User: The target is the bacterial UPF0102 protein GCM10007966_14210, and the binder is a nanobody. What is the site like?

Target sequence: MSQQIGFAAEEEAKEHLISQGLKLIETNYRSKLGEIDLIMRDKDYLVFIEVRARASKAYGGALASVNYQKQQKLIKTALFYLMQKKIHHNLPIRFDVVSLEGKPYQINWIKNAFGVGL

Starting nanobody: QWQLVESGGGLVQAGGSLRLSCTASGFTINNNLMGWYRQTAGNEREWVAWILFDGITNYADSVKGRFTISRDNAKNTVYLQMNSLKPEDTAVYYCAALVLDLRAAGLKTYWGQGTPVTVSS

Co-folded model of the target and the binder:
């Protein structure tokens, strides 16, 4: 995994989401419980975003979902973020995945990527 | 069925103490963010305290130093110890669980029924 590819992909995802009307709150949030690539606001939603990049469309490309262990870590990190920021109102909260696949990158934005199966 | 049941509210003189309890059933508190909120008539619920699954706590400025949130995972119970009570602390106190349910596609707050606290001057 190349750090250069990761930084470029995160920047491209951020720029894409901003172009879609999201407002940036924070990039690369880090805590003792984990990290979150992008934190943004989409209208009333506070959105926690995982960015993934793949050089080619491999097995599971349409399933660019985050594995269960990573999902749990993101959830715990987001809960810690809420506590640290003293966010004590009911807010709509969403976990999204932005997958950048292929060359040139195709962007696949999956809203509410956690909780599939409702 | 997921439930939160509060108890321990009542009438108390200013300067006094109360200990609120919140027992969960239908789920375990072990991996959830638990909290206390309070509400006076005509106002929105006000956050009071949170406790994270690893024991890290946070408090509203108005109660810091006077209130203590704690948890007992074996009893599936969260507590709010309220000391040096003031008339301004009069409210209905609600226990809350902030639960991420992947099947429900998001974050959901579960509320108890509330326990009234009255602090007389």
């Amino acid at each position: 995994m190349s750090q250069q590819i990761g930084f470029a992909a995160e920047e491209e995802a951020k720029e894409h989401l901003i172009s879609q009307g999201l407002k940036l709150i924070e990039t690369n949030y880090r805590s003792k419980l984990g990290e979150i690539d992008l934190i943004m606001r989409d209208k009333d939603y506070l959105v926690f975003i995982e960015v993934r990049a793949r050089a080619s469309k491999a097995y599971g490309g349409a399933l660019a979902s985050v594995n269960y262990q990573k999902q749990q870590k993101l959830i715990k990190t987001a809960l810690f973020y809420l506590m640290q920021k003293k966010i004590h109102h009911n807010l709509p909260i969403r976990f999204d995945v932005v997958s950048l696949e292929g060359k040139p990158y195709q962007i696949n934005w999956i809203k509410n990527a956690f909780g599939v199966g409702l | 069925q997921w439930q939160l049941v509060e108890s321990g509210g009542g009438l108390v003189q200013a300067g006094g103490s109360l200990r609120l309890s919140c027992t969960a059933s239908g789920f375990t508190i072990n991996n959830n963010l638990m909290g206390w909120y309070r509400q006076t008539a005509g106002n929105e619920r006000e956050w009071v305290a949170w406790i994270l699954f690893d024991g890290i706590t946070n408090y509203a400025d108005s109660v810091k130093g006077r209130f203590t949130i704690s948890r007992d995972n074996a009893k599936n119970t969260v507590y709010l110890q309220m000391n040096s009570l003031k008339p301004e602390d009069t409210a209905v106190y609600y226990c809350a669980a902030l639960v991420l349910d992947l099947r429900a596609a998001g974050l959901k707050t579960y509320w108890g029924q509330g326990t009234p606290v009255t602090v007389s001057s």

Reply: The site spans a helical stretch including target I75, L79 and M83, a strand including I93 and F95, and nearby loops. All structures and binding effects described here come from computation, and none is measured experimentally. Numbering runs sequentially along each chain, without an antibody scheme. The starting nanobody, which is the current lead, has no reliably predicted position on the target.

User: What does L to Y at position 102, in the binder's CDR3 loop, do?

Reply: It is predicted to be neutral. Tyrosine adds an aromatic ring and a hydroxyl, but neither version docks convincingly, so leucine stays.

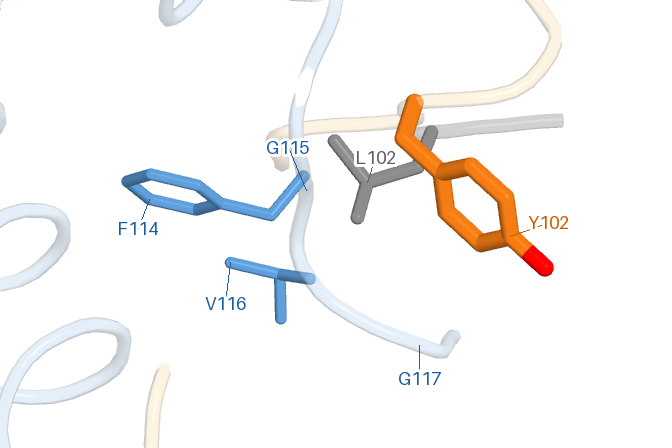
L to Y at position 102 near target F114, G115 and V116, with the old binder overlaid on the new pose, the old side chain gray, the new one orange and target residues blue. The close-ups each come from a single predicted structure, whose polar contacts are dashed; the text counts only contacts that most of the models share.

User: And L to P at position 102?

Reply: Predicted affinity is about the same as for the current lead. Proline restricts the backbone and removes its amide hydrogen, yet the binder's placement remains uncertain. The substitution is not kept.

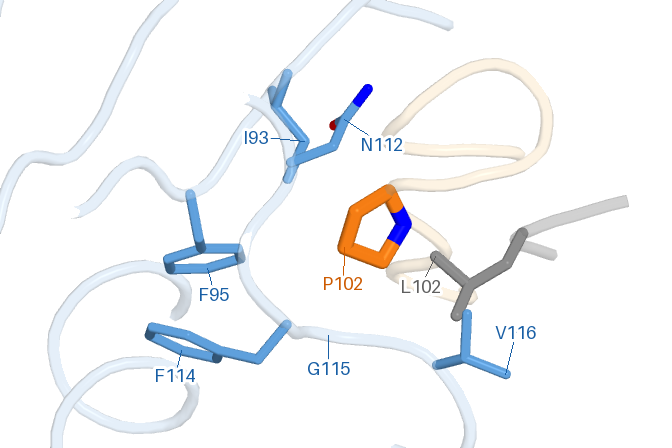
L to P at position 102, with target I93, F95 and F114.

User: What about W to V at position 50, in CDR2?

Reply: Predicted affinity falls, so tryptophan stays. Valine offers much less surface than the broad indole ring, which may cost packing, though there is no trustworthy pose to confirm that.

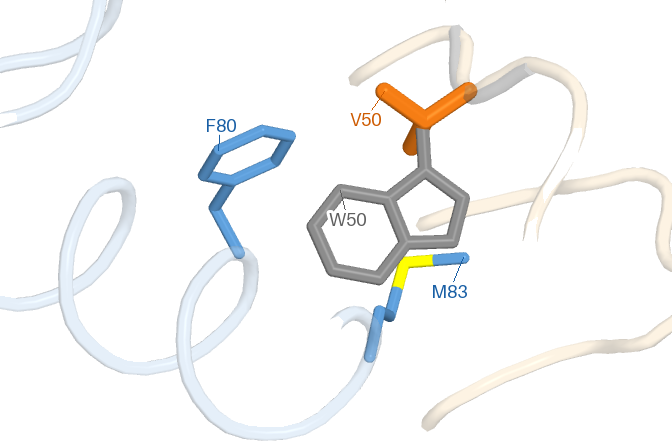
W to V at position 50, with target F80 and M83.

User: How does A to S at position 104, in CDR3, fare?

Reply: This mutant is predicted to bind much like the current lead and is set aside. Serine adds a small polar group, and the docking is still unresolved.

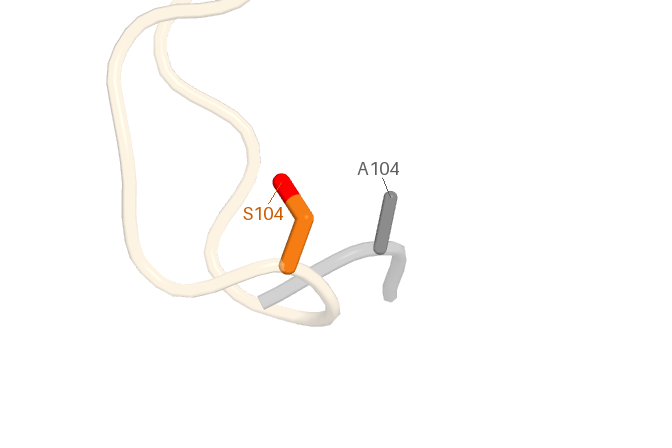
A to S at position 104, with no target residue close enough to draw.

User: What happens with L to I at position 102?

Reply: Predicted affinity holds level, and the lead is unchanged. Isoleucine keeps the size and hydrophobicity of leucine while moving the branch toward the backbone. No dependable pose emerges.

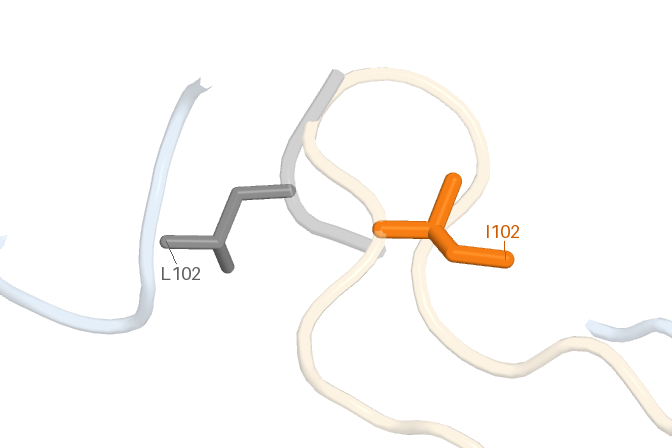
L to I at position 102, with no target residue within drawing range.

User: And A to Y at position 104?

Reply: The substitution is predicted to be neutral and is not adopted. A methyl group becomes a large aromatic side chain, but the model cannot say what, if anything, it touches.

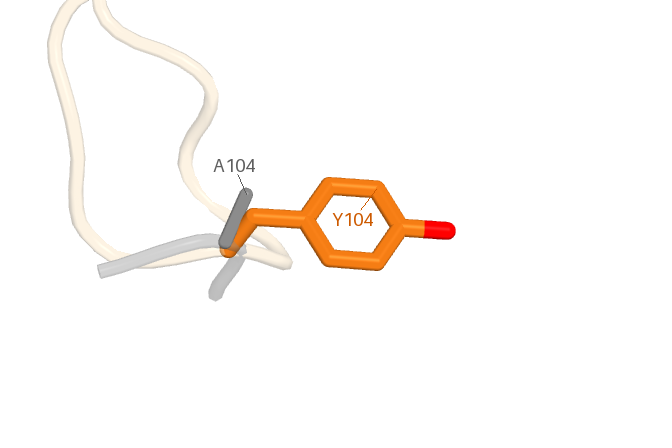
A to Y at position 104, with no target residue near enough to show.

User: What does L to M at position 107, also in CDR3, do?

Reply: It leaves predicted binding essentially unchanged, so leucine remains. Methionine is a more flexible, unbranched hydrophobic residue, and the binding geometry is uncertain with either.

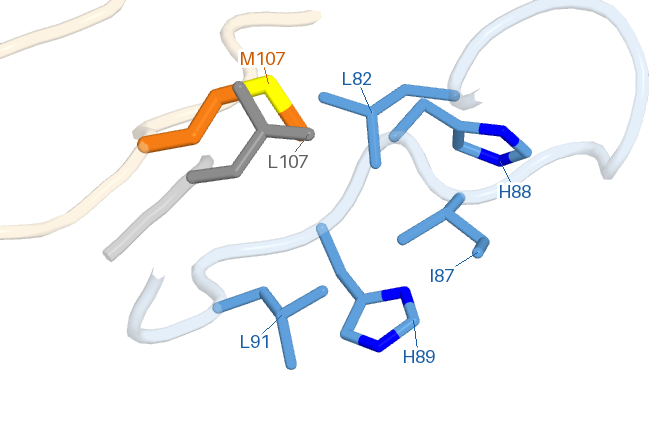
L to M at position 107, with target L82, H88 and L91.

User: How about T to E at position 109, in the same loop?

Reply: That is predicted to be deleterious, and threonine stays. Glutamate replaces a short, neutral hydroxyl side chain with a longer, charged one. Either length or charge could be responsible, since no reliable contacts distinguish them.

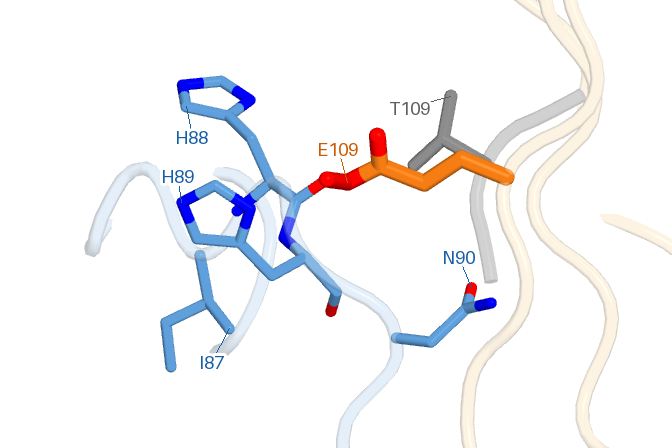
T to E at position 109, with target H88, H89 and N90.

User: And A to F at position 104?

Reply: Predicted affinity hardly moves, and the pose stays unsettled. Serine, tyrosine and phenylalanine all behave like alanine, suggesting that this side chain matters little in the current lead, which keeps its alanine.

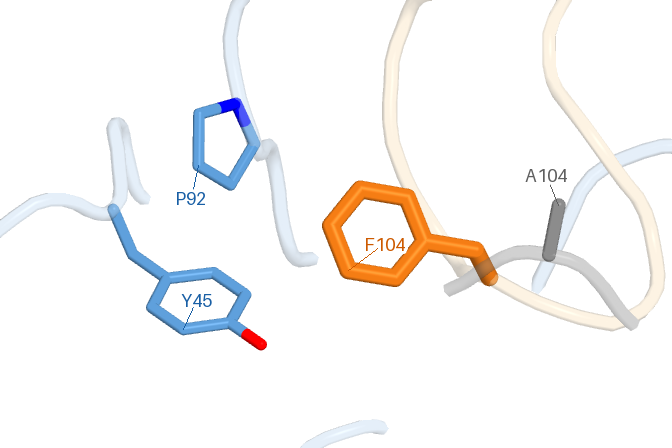
A to F at position 104, with target Y45 and P92.

User: What comes of L to K at position 52, in CDR2?

Reply: It is predicted to diminish binding and is dropped. Lysine puts a positive charge where there was only hydrocarbon. That would be costly if the position is buried, but the placement is too uncertain to tell.

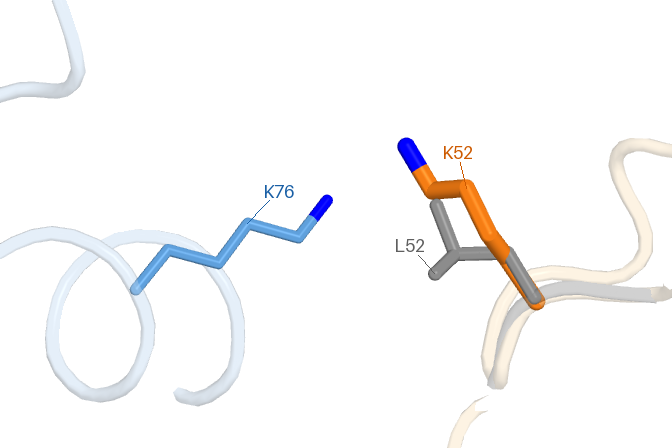
L to K at position 52, with target K76.

User: What about W to I at position 50?

Reply: Predicted affinity falls relative to the current lead, again without a credible pose. Isoleucine and valine are both hydrophobic and both do worse, so the size or flat aromatic shape of tryptophan probably matters. It is retained.

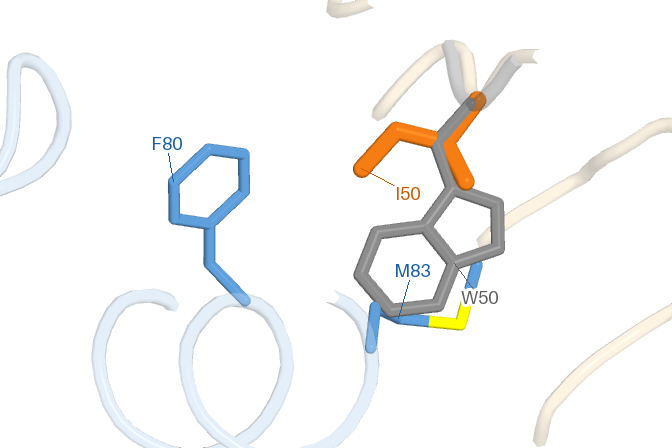
W to I at position 50, with target F80 and M83.

User: How does L to I at position 33, in the binder's CDR1, turn out?

Reply: The mutant is predicted to be neutral. Shifting the branch point of this hydrophobic side chain does not settle the docking, and leucine is kept.

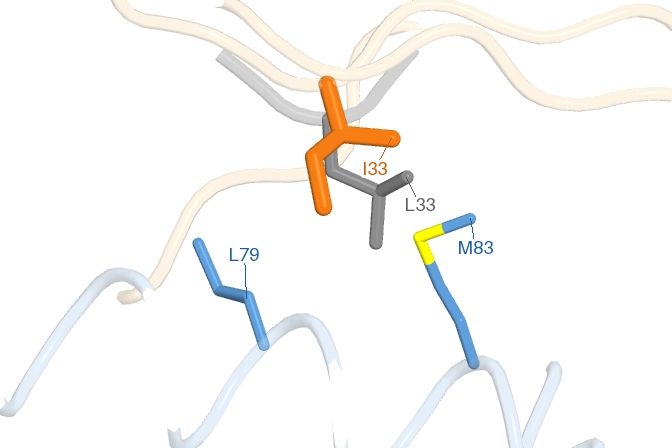
L to I at binder position 33, with target L79 and M83.

User: And L to D at position 100, in CDR3?

Reply: This substitution is predicted to be deleterious, so the lead stands. Aspartate is shorter, negatively charged and costly to remove from water. The position may need hydrophobic character, although neither version gives contacts firm enough to show it.

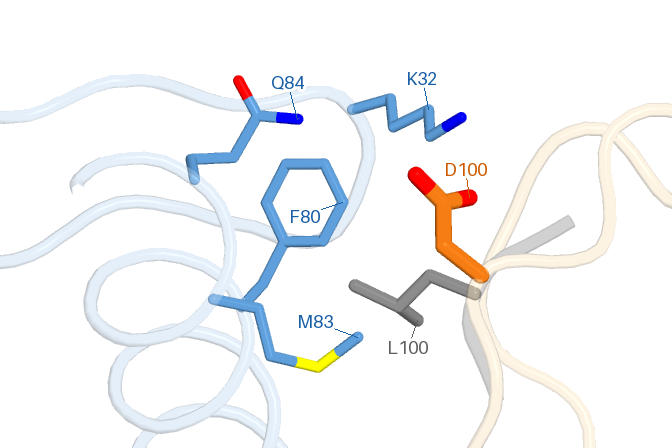
L to D at position 100, with target K32, F80, M83 and Q84.

User: What does F to T at position 53, in CDR2, do?

Reply: Predicted affinity rises sharply, and this mutant becomes the current lead. With phenylalanine the binder has no well-defined placement. With threonine it has one, in which binder T53 only grazes target K76.

So slight a contact does not explain so large a gain. One possibility is that the bulky ring obstructs this docking arrangement, and the smaller, more polar threonine lets the rest of the binding surface settle against the target.

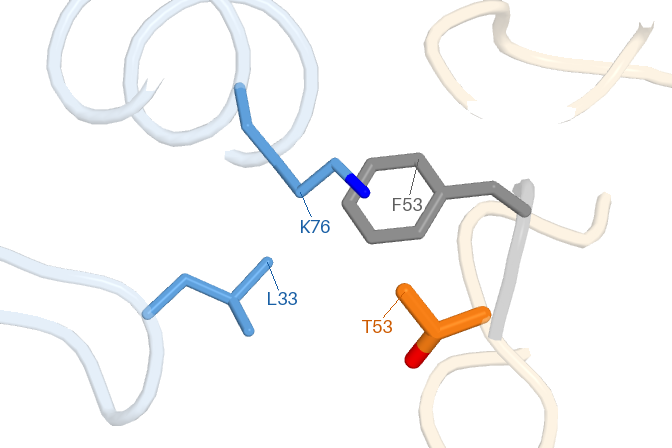
F to T at position 53, with target L33 and K76.

User: With T53 in place, what about L to I at position 100?

Reply: It is predicted to boost binding greatly, and it joins T53 in the current lead. Binder L100 rests against target L79, I93 and F95. Isoleucine keeps those partners and also reaches target I75, covering more of the hydrophobic patch shared by the helix and strand.

Other CDR3 contacts shift too. Binder L102 leaves target G115 and meets target I75, while binder L107 gains contact with target I93. The branch nearer the backbone may seat the whole loop more snugly, so the benefit probably extends beyond one side chain.

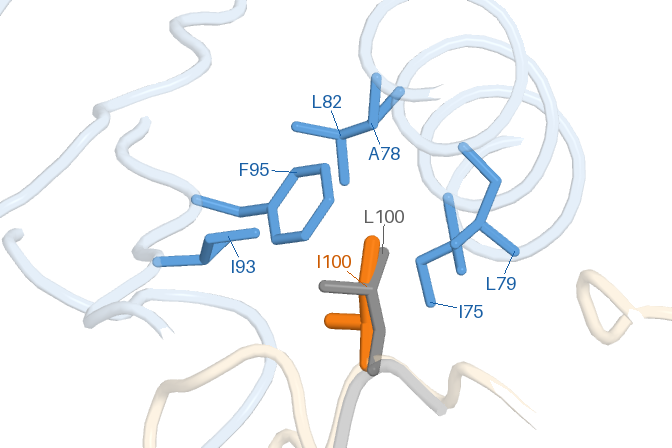
L to I at position 100, with target I75, L79, I93 and F95.

User: And G to A at position 106, in CDR3?

Reply: The substitution is predicted to be beneficial and is carried into the current lead. Both glycine and alanine make a main-chain hydrogen bond to the backbone of target I93, so the contacts do not account for the difference. Alanine is less flexible and may help hold the loop in the shape that pairs with the target strand.

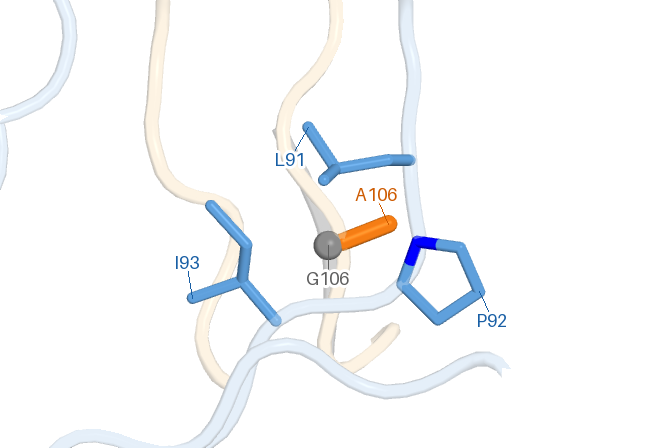
G to A at position 106, with target L91, P92 and I93.

User: Which design is best overall?

Reply: It combines F to T at position 53, L to I at position 100 and G to A at position 106. Its predicted binding is far better than that of the starting nanobody, and its interface is modelled with confidence.

Final nanobody: QWQLVESGGGLVQAGGSLRLSCTASGFTINNNLMGWYRQTAGNEREWVAWILTDGITNYADSVKGRFTISRDNAKNTVYLQMNSLKPEDTAVYYCAALVIDLRAAALKTYWGQGTPVTVSS

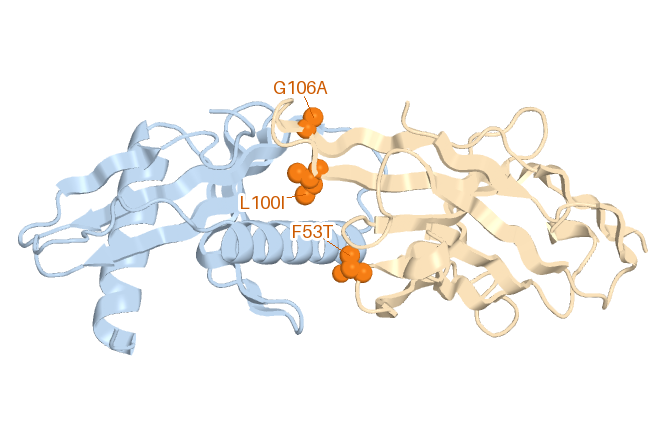
The whole final complex, with the target pale blue, the binder pale orange and the side chains that differ from the start as orange spheres.

User: What does this target want from a binder?

Reply: The predictions favor hydrophobic packing combined with backbone pairing. In CDR3, binder I100 covers target I75, L79 and F95, binder L102 meets target I75, F95 and F114, and binder L107 lies against target L82, L91 and I93. Main-chain hydrogen bonds join binder A105 and A106 to target I93, and binder L107 to target L91. Isoleucine is preferred over leucine at 100, and alanine over glycine at 106.

They also favor aromatic and aliphatic side chains over the helix and neighboring loops. Binder W50 contacts target M83, K86 and H88, supported by binder L33 on M83 and framework W47 on K86 and H88. Binder L52 and I56 both lie against target L33 and F80. For polar contacts, binder Y37 hydrogen-bonds to target H88, and binder T109 to target N90.

On the binder, the predictions argue against valine or isoleucine at 50, lysine at 52, aspartate at 100 and glutamate at 109, though those comparisons come from mutants without a settled pose. They favor keeping the large ring at 50, hydrophobic side chains at 52 and 100, and a short polar one at 109, with a small threonine in place of bulky phenylalanine at 53.